User: The target is a lipid/polyisoprenoid-binding YceI-like domain-containing protein from Agreia: MRESSPQVDVDDPAGLSGDWAVADGSEAGYTIDAVVNGSALTVTGTTDHVTGSAIVDDSVLTGATIVVEVASITTDNAARDAYFRGPALDADDFPTALFTLTTPIPLNDDLVGGTPVVVAASGDLTLHGVSRPVDVSLTATLQNGRLTLAGTVPVSFGDYGIAPIDLGFARVNDQGSIDFALSVSPR

The starting nanobody is: QVQLQESGGGLVQAGGSLRLSCAASGYFGSIYMFGWYRQAPGKEREFVAAILSSGRTYYADSVKGRFTISRDNAKNTVYLQMNSLKPEDTAVYYCAAILLRGEGIFYWGQGTQVTVSS

In silico complex, binder last:
Amino acid sequence: MRESSPQVDVDDPAGLSGDWAVADGSEAGYTIDAVVNGSALTVTGTTDHVTGSAIVDDSVLTGATIVVEVASITTDNAARDAYFRGPALDADDFPTALFTLTTPIPLNDDLVGGTPVVVAASGDLTLHGVSRPVDVSLTATLQNGRLTLAGTVPVSFGDYGIAPIDLGFARVNDQGSIDFALSVSPR
Amino acid sequence: QVQLQESGGGLVQAGGSLRLSCAASGYFGSIYMFGWYRQAPGKEREFVAAILSSGRTYYADSVKGRFTISRDNAKNTVYLQMNSLKPEDTAVYYCAAILLRGEGIFYWGQGTQVTVSS
Repeated sequence: MRESSPQVDVDDPAGLSGDWAVADGSEAGYTIDAVVNGSALTVTGTTDHVTGSAIVDDSVLTGATIVVEVASITTDNAARDAYFRGPALDADDFPTALFTLTTPIPLNDDLVGGTPVVVAASGDLTLHGVSRPVDVSLTATLQNGRLTLAGTVPVSFGDYGIAPIDLGFARVNDQGSIDFALSVSPR
Repeated sequence: QVQLQESGGGLVQAGGSLRLSCAASGYFGSIYMFGWYRQAPGKEREFVAAILSSGRTYYADSVKGRFTISRDNAKNTVYLQMNSLKPEDTAVYYCAAILLRGEGIFYWGQGTQVTVSS
């Protein structure tokens, strides 16, 4: 008995089994609404310092971990960035935001055809040293062997022990979001 | 664990000037912001002025052009120069600080009375 080496099953409907890693071109960050000197504004902070991995087995996403370096998030205003790194997030003590998938996700066959697919994900978000369950609606696109995942997680910053930001000259809405656009590639 | 102590309050005639000082003491890291807030009888505490570690300043509209905030980082002291005082400026003035590594918590002084007579 001898036979040929096993081949990758090109008929695998998802074509996605294996280990995946967050690759260059990924971003994460936050969006908040604020009032400064009486004027409303929306602030978006971003970083490309995002790492992570995922495991797909038999067309099921069985595990995923995404790590964001929160101290590297920047906006167009250095004083705002210093407030977020220090008083708000205490990034020296809590240097990362962490998402860990808690419920396996069956992958849709339409993903293999290049059609964007909305996927529901449940996991734990750890921010400022506090972990909370979150549900996320992801838009996934597979193209040329690269998986793009994008979404927005609504958050109440008070749920994560982040003190209300109300300085008199500036106020930040407690409701905001964590945003991400990830490029994920086979390992 | 930062303690704030205000001084310089008192009674002054309308059109006069006062200079408030606030010294920070105790164990603390860098101070991100010093601020001055005031509370008149029967009113809520309101923002007056702030100065960030960068030197950037903010003022309430009611005091712009009359009040000037400054800080001496070597002494961990903030000042409020109050000119052209009006009876409406009568209040207890509170110093406040936010530490760089203090979880966004306000630290408050005990307050100093400013009374402006007409």

How does it sit?

Model: All structures and outcomes here are computed, not measured. Numbering runs sequentially along each chain.

The nanobody's Met33, Phe47, Ala50 and Tyr58 surround the target's loop residue Phe169, while framework Tyr37 hydrogen-bonds to target Leu167's backbone. CDR1 Tyr32 and CDR3 Ile98 rest against the target's helical Tyr83 and Pro87. Further along CDR3, the binder meets target Asp90, Asp92 and Asp93.

User: The first step is Leu52His/Leu99Glu/Phe106Tyr. What happens?

Model: In CDR2, Leu52 grazes target Ala79 and Phe169. In CDR3, Leu99 brushes target Pro87 and Phe106 lies against Leu167. Predicted affinity decreases sharply, and no reliable pose emerges. All three changes add polarity near nonpolar partners, a possible cause.

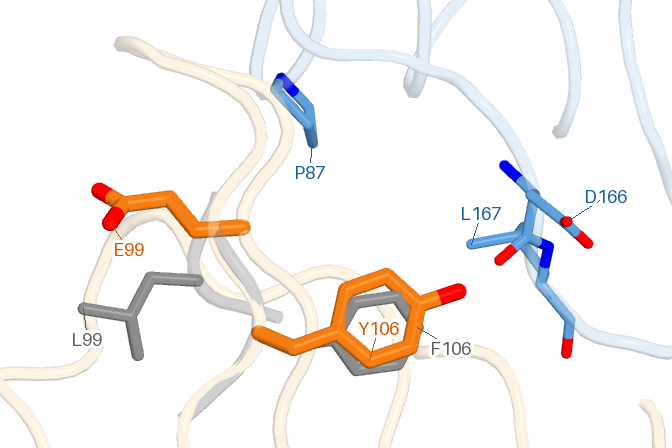
Phe106Tyr and Leu99Glu overlaid on the earlier pose near target Pro87 and Leu167, with old side chains gray, new ones orange and target residues blue. Throughout, dashed lines are the polar contacts of just the one model drawn; a bond that most other predictions lack is treated as absent in the text.

User: What about Phe34Met/Gly104Leu?

Model: CDR1 Phe34 has no lasting target contact, while CDR3 Gly104 makes a backbone-to-backbone hydrogen bond with target Pro87. The variant ranks far lower, with its placement uncertain. Leucine may crowd that close approach, though replacing Phe34 could also disturb the nanobody's core.

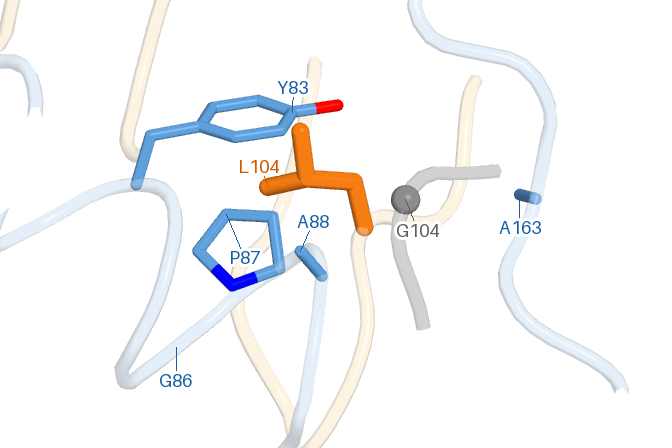
Gly104Leu overlaid on the earlier pose near target Gly86, Pro87 and Ala88.

User: And Tyr58Phe/Leu99Tyr/Phe106Asp?

Model: CDR2 Tyr58 leans on target Phe169, and the other two touch Pro87 and Leu167. This is expected to hurt badly, and the pose is unresolved. Putting a charge beside the target's leucine is a plausible cost, but it is not tested alone.

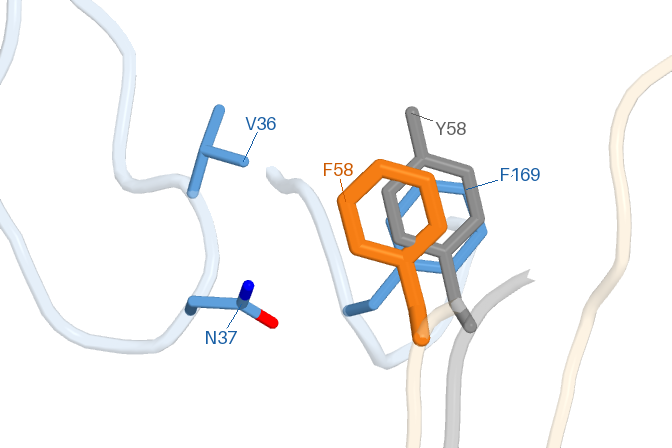
Tyr58Phe with target Val36, Asn37 and Phe169.

User: How does Ile98Leu/Arg101Lys fare?

Model: Ile98 contacts target Tyr83 and Pro87, and CDR3 Arg101 forms salt bridges with target Asp92 and Asp93. The result is expected to be a weaker binder. Leu98 keeps both partners, while Lys101 lies against Asp90 and bridges only to Asp93. Arginine's broad charged group probably spans two aspartates better, although leucine's shape may also matter.

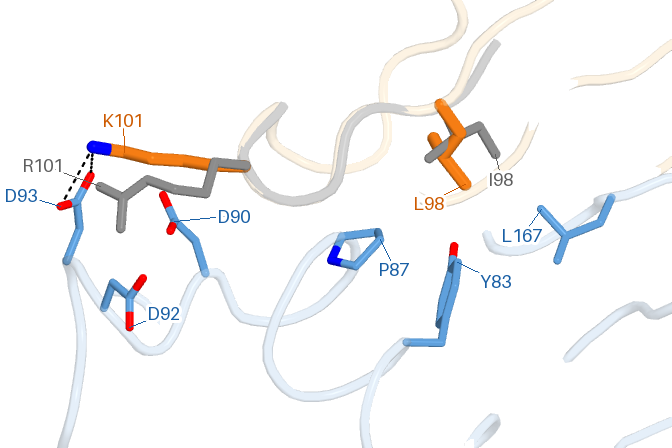
Ile98Leu and Arg101Lys with target Tyr83, Pro87, Asp90, Asp92 and Asp93.

User: Next is Ile98Thr/Leu100Ile.

Model: Ile98 sits on the target helix, where CDR3 Leu100 skims Ala82, Gly86 and Pro87. Predicted affinity decreases steeply, with no dependable pose. Threonine is smaller and more polar than isoleucine, so it may cover target Tyr83 and Pro87 poorly.

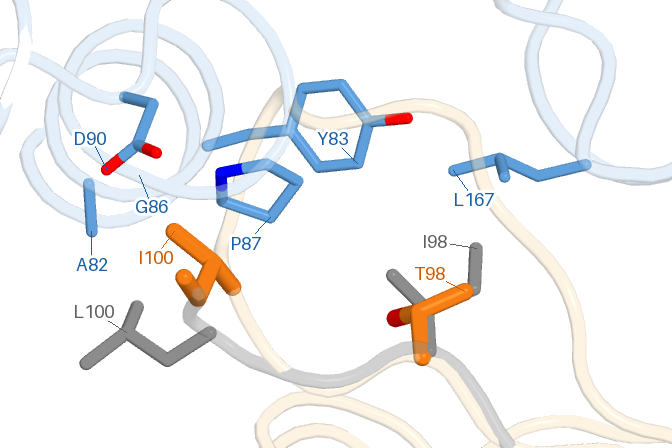
Ile98Thr and Leu100Ile overlaid on the earlier pose near target Tyr83, Gly86 and Pro87.

User: What does Tyr58Phe/Ile98Leu/Leu99Phe do?

Model: Tyr58 meets target Phe169, Ile98 meets Tyr83 and Pro87, and Leu99 just reaches Pro87. The design ranks far lower and cannot be placed confidently. Leu98 held a pose earlier, so suspicion falls on the other changes or the combination.

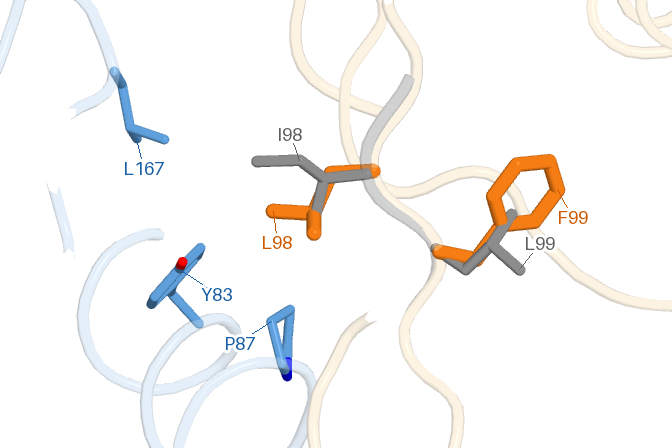
Ile98Leu and Leu99Phe overlaid on the earlier pose near target Tyr83, Pro87 and Leu167.

User: And Ile98Tyr/Leu99Val/Leu100Val?

Model: All three original residues touch target Pro87, the leucines only lightly. A much weaker binder is expected, with no clear pose. One larger side chain beside two shorter ones may spoil CDR3's fit against the helix.

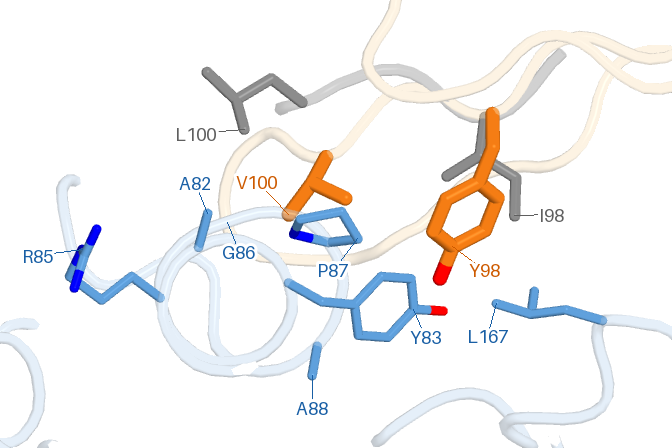
Ile98Tyr and Leu100Val overlaid on the earlier pose near target Ala82, Tyr83 and Pro87.

User: What about Ile98Tyr/Arg101Asp/Glu103Asp?

Model: Ile98 covers the helix and Arg101 pairs with two target aspartates. CDR3 Glu103 hydrogen-bonds to target His128 but sits near the like-charged Asp90. These changes are expected to hurt greatly, and no trustworthy pose results. Two aspartates facing an acidic loop would probably be repelled, and Tyr98 may add crowding.

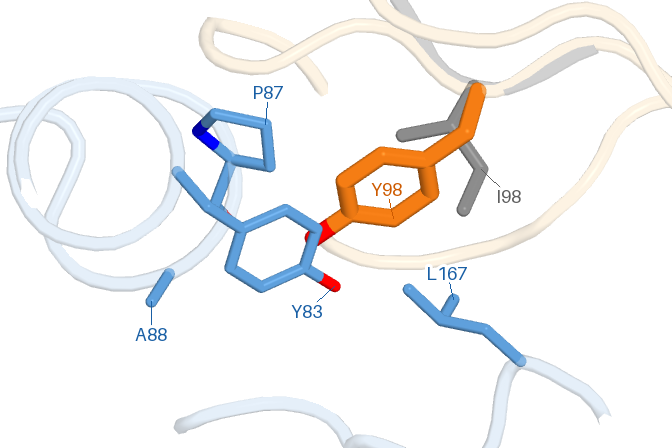
Ile98Tyr overlaid on the earlier pose near target Tyr83, Pro87 and Leu167.

User: Then Leu52Asp/Leu99Val/Arg101Lys?

Model: The leucines lightly touch target Ala79, Phe169 and Pro87, while Arg101 supplies the salt bridges. Predicted affinity decreases heavily, leaving the binding position unclear. Lys101 kept a pose before, so the charge at 52 or the shorter residue at 99 may add to the damage.

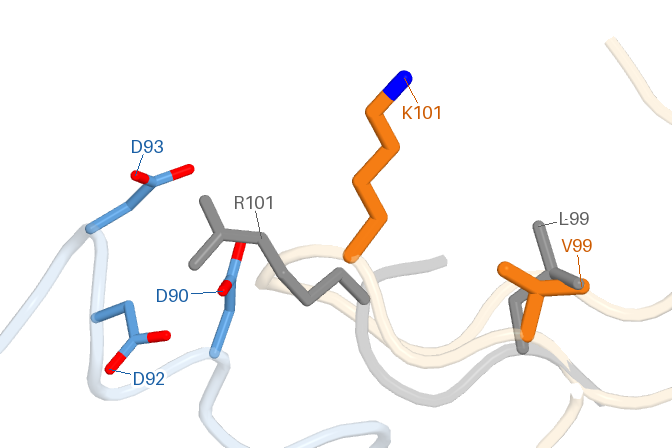
Arg101Lys and Leu99Val overlaid on the earlier pose, with target Asp90, Asp92 and Asp93.

User: How about Leu52Ala/Leu99Tyr/Gly104Arg?

Model: Both leucines make marginal contacts, and Gly104 bonds to target Pro87's backbone. The variant ranks far lower, without a settled pose. As with leucine at 104, arginine may not fit where glycine does, though neither is tested alone.

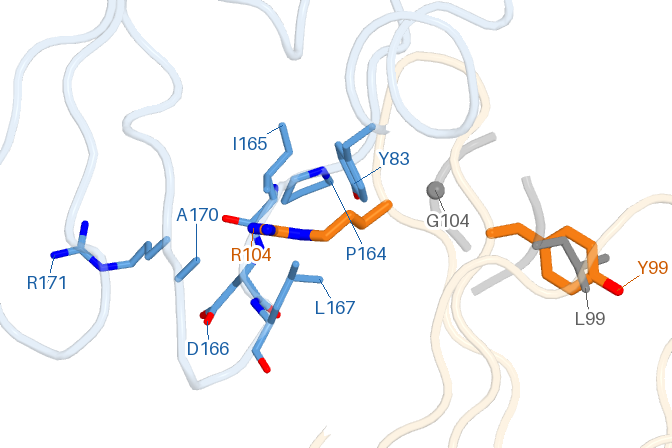
Gly104Arg and Leu99Tyr overlaid on the earlier pose near target Tyr83, Asp166 and Leu167.

User: And Met33Leu/Arg101Asn?

Model: CDR1 Met33 presses against target Phe169, and Arg101 engages Asp92 and Asp93. This is expected to be a far weaker binder, and its pose is indeterminate. Neutral asparagine cannot form salt bridges, and branched leucine may fit the aromatic ring less well than flexible methionine.

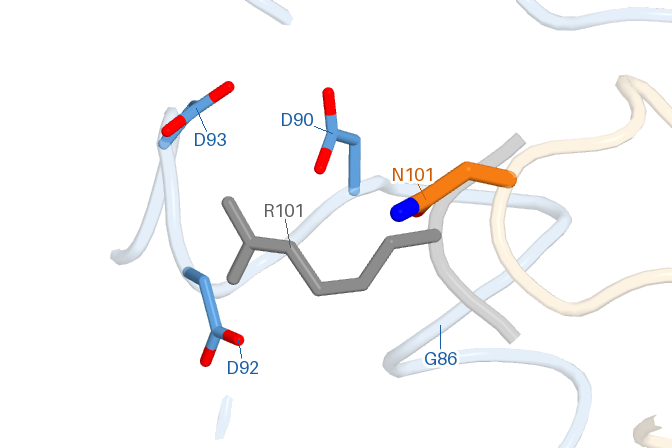
Arg101Asn with target Asp90, Asp92 and Asp93.

User: What happens with Leu100Ile/Glu103Tyr/Phe106Ile?

Model: Leu100 skims the target helix, Glu103 bonds to target His128 near Asp90, and Phe106 rests on target Leu167. Predicted affinity increases, making this the current lead, with all three changes carried forward.

Tyr103 gives up the His128 bond but lies against Asp90, hydrogen-bonds to it through backbone, and also hydrogen-bonds to Asp93. Ile100 brushes Gly86 and Pro87. Ile106 only grazes Leu167, which the binder's Ile98 now contacts. Replacing a repelled charge with a hydrogen-bond donor is the likeliest benefit, though no change is isolated.

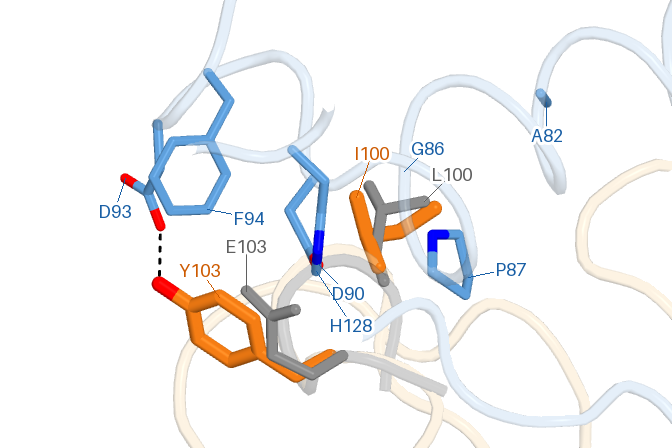
Glu103Tyr and Leu100Ile with target Pro87, Asp90, Asp93 and His128.

User: From that lead, what about Arg56Phe/Ile100Leu/Arg101Asp?

Model: CDR2 Arg56 just reaches target Asn77, Ile100 brushes the helix, and Arg101 still holds its salt bridges. The design ranks lower than the current lead. Phe56 and Asp101 make no sustained contact, Leu100 regains a light touch on target Ala82, and the binder's Tyr32 loses Pro87. The missing salt bridges are the probable cost, although a pose survives without them.

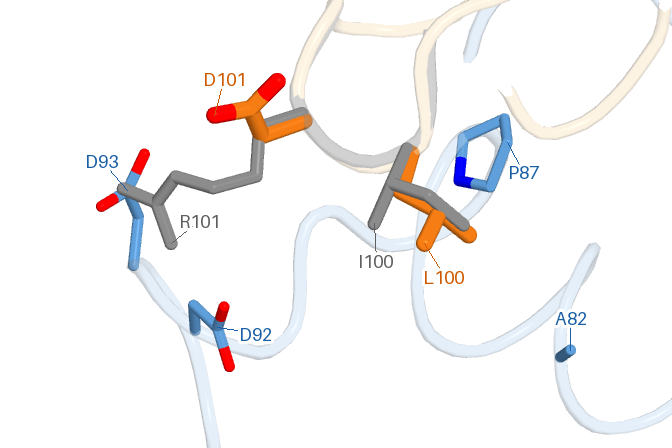
Arg101Asp and Ile100Leu with target Ala82, Pro87, Asp92 and Asp93.

User: And Arg101Asp/Gly102Pro/Tyr103Asp?

Model: Arg101 and Tyr103 engage the target's aspartates, while Gly102 between them has no stable contact. The changes are expected to hurt severely, and no credible pose remains. Acid would again face acid, and proline may restrict CDR3's turn.

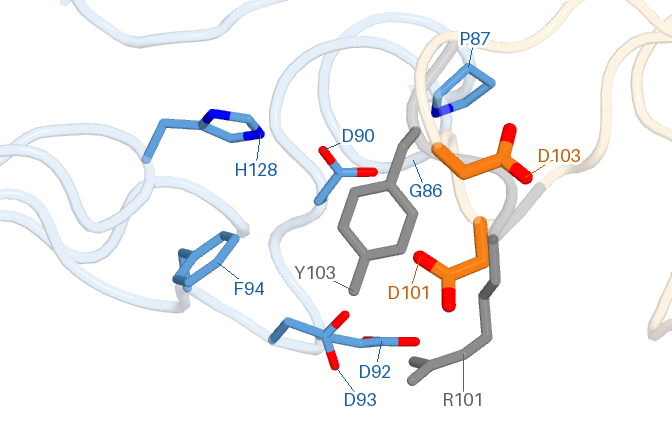
Tyr103Asp and Arg101Asp overlaid on the earlier pose near target Asp90, Asp92 and Asp93.

User: What does Arg56Gln/Tyr58Phe do?

Model: In the current lead, Arg56 grazes target Asn77, and Tyr58 contacts target Asn37 and Phe169. This pair is expected to help, and both changes are kept. Gln56 lightly touches Ala79, while Phe58 retains both partners. The contacts do not explain the gain, but they suggest the hydroxyl at 58 is dispensable, and that Phe58's earlier setbacks may reflect the accompanying changes.

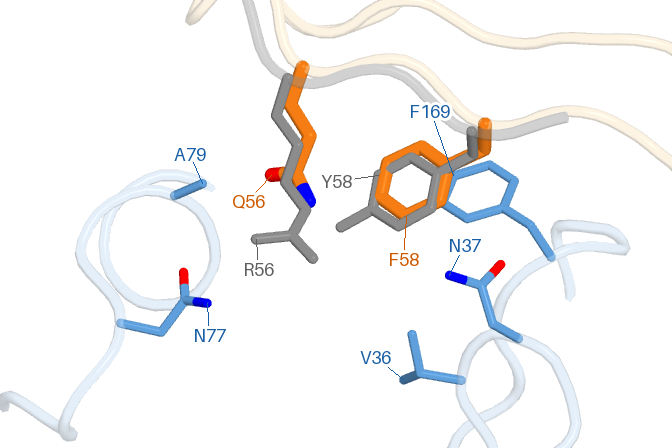
Tyr58Phe and Arg56Gln with target Asn37, Asn77, Ala79 and Phe169.

User: Which design is best overall?

Model: The one carrying Arg56Gln/Tyr58Phe/Leu100Ile/Glu103Tyr/Phe106Ile. It ranks higher than the start, with moderate confidence in its predicted interface.

Its sequence is: QVQLQESGGGLVQAGGSLRLSCAASGYFGSIYMFGWYRQAPGKEREFVAAILSSGQTFYADSVKGRFTISRDNAKNTVYLQMNSLKPEDTAVYYCAAILIRGYGIIYWGQGTQVTVSS

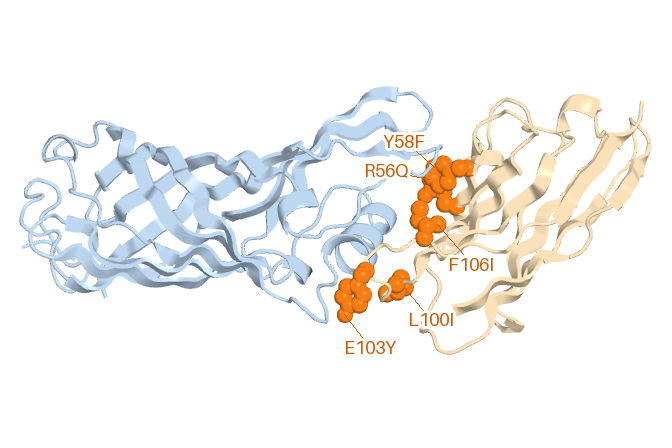
The whole final complex, with the target pale blue, the binder pale orange and side chains that differ from the start as orange spheres.

User: So what does this target want from a binder?

Model: The predictions favor nonpolar cover for target Phe169, supplied by the binder's Met33, Phe47, Ala50 and an aromatic ring at 58, with Tyr37 bonding to target Leu167's backbone. On the helix, they favor Tyr32 and Ile98 against target Tyr83 and Pro87, and glycine at 104 for the close backbone bond. At the target's acidic loop, they favor arginine at 101 and a neutral hydrogen-bonding tyrosine at 103, while isoleucine is accommodated at 100 and 106.

They disfavor acidic residues at 101 and 103, bulk at 104, and replacing Ile98. Every variant altering Leu52 or Leu99 also ranks far lower, despite their light contacts. Because the changes always come in groups, these preferences remain inferences.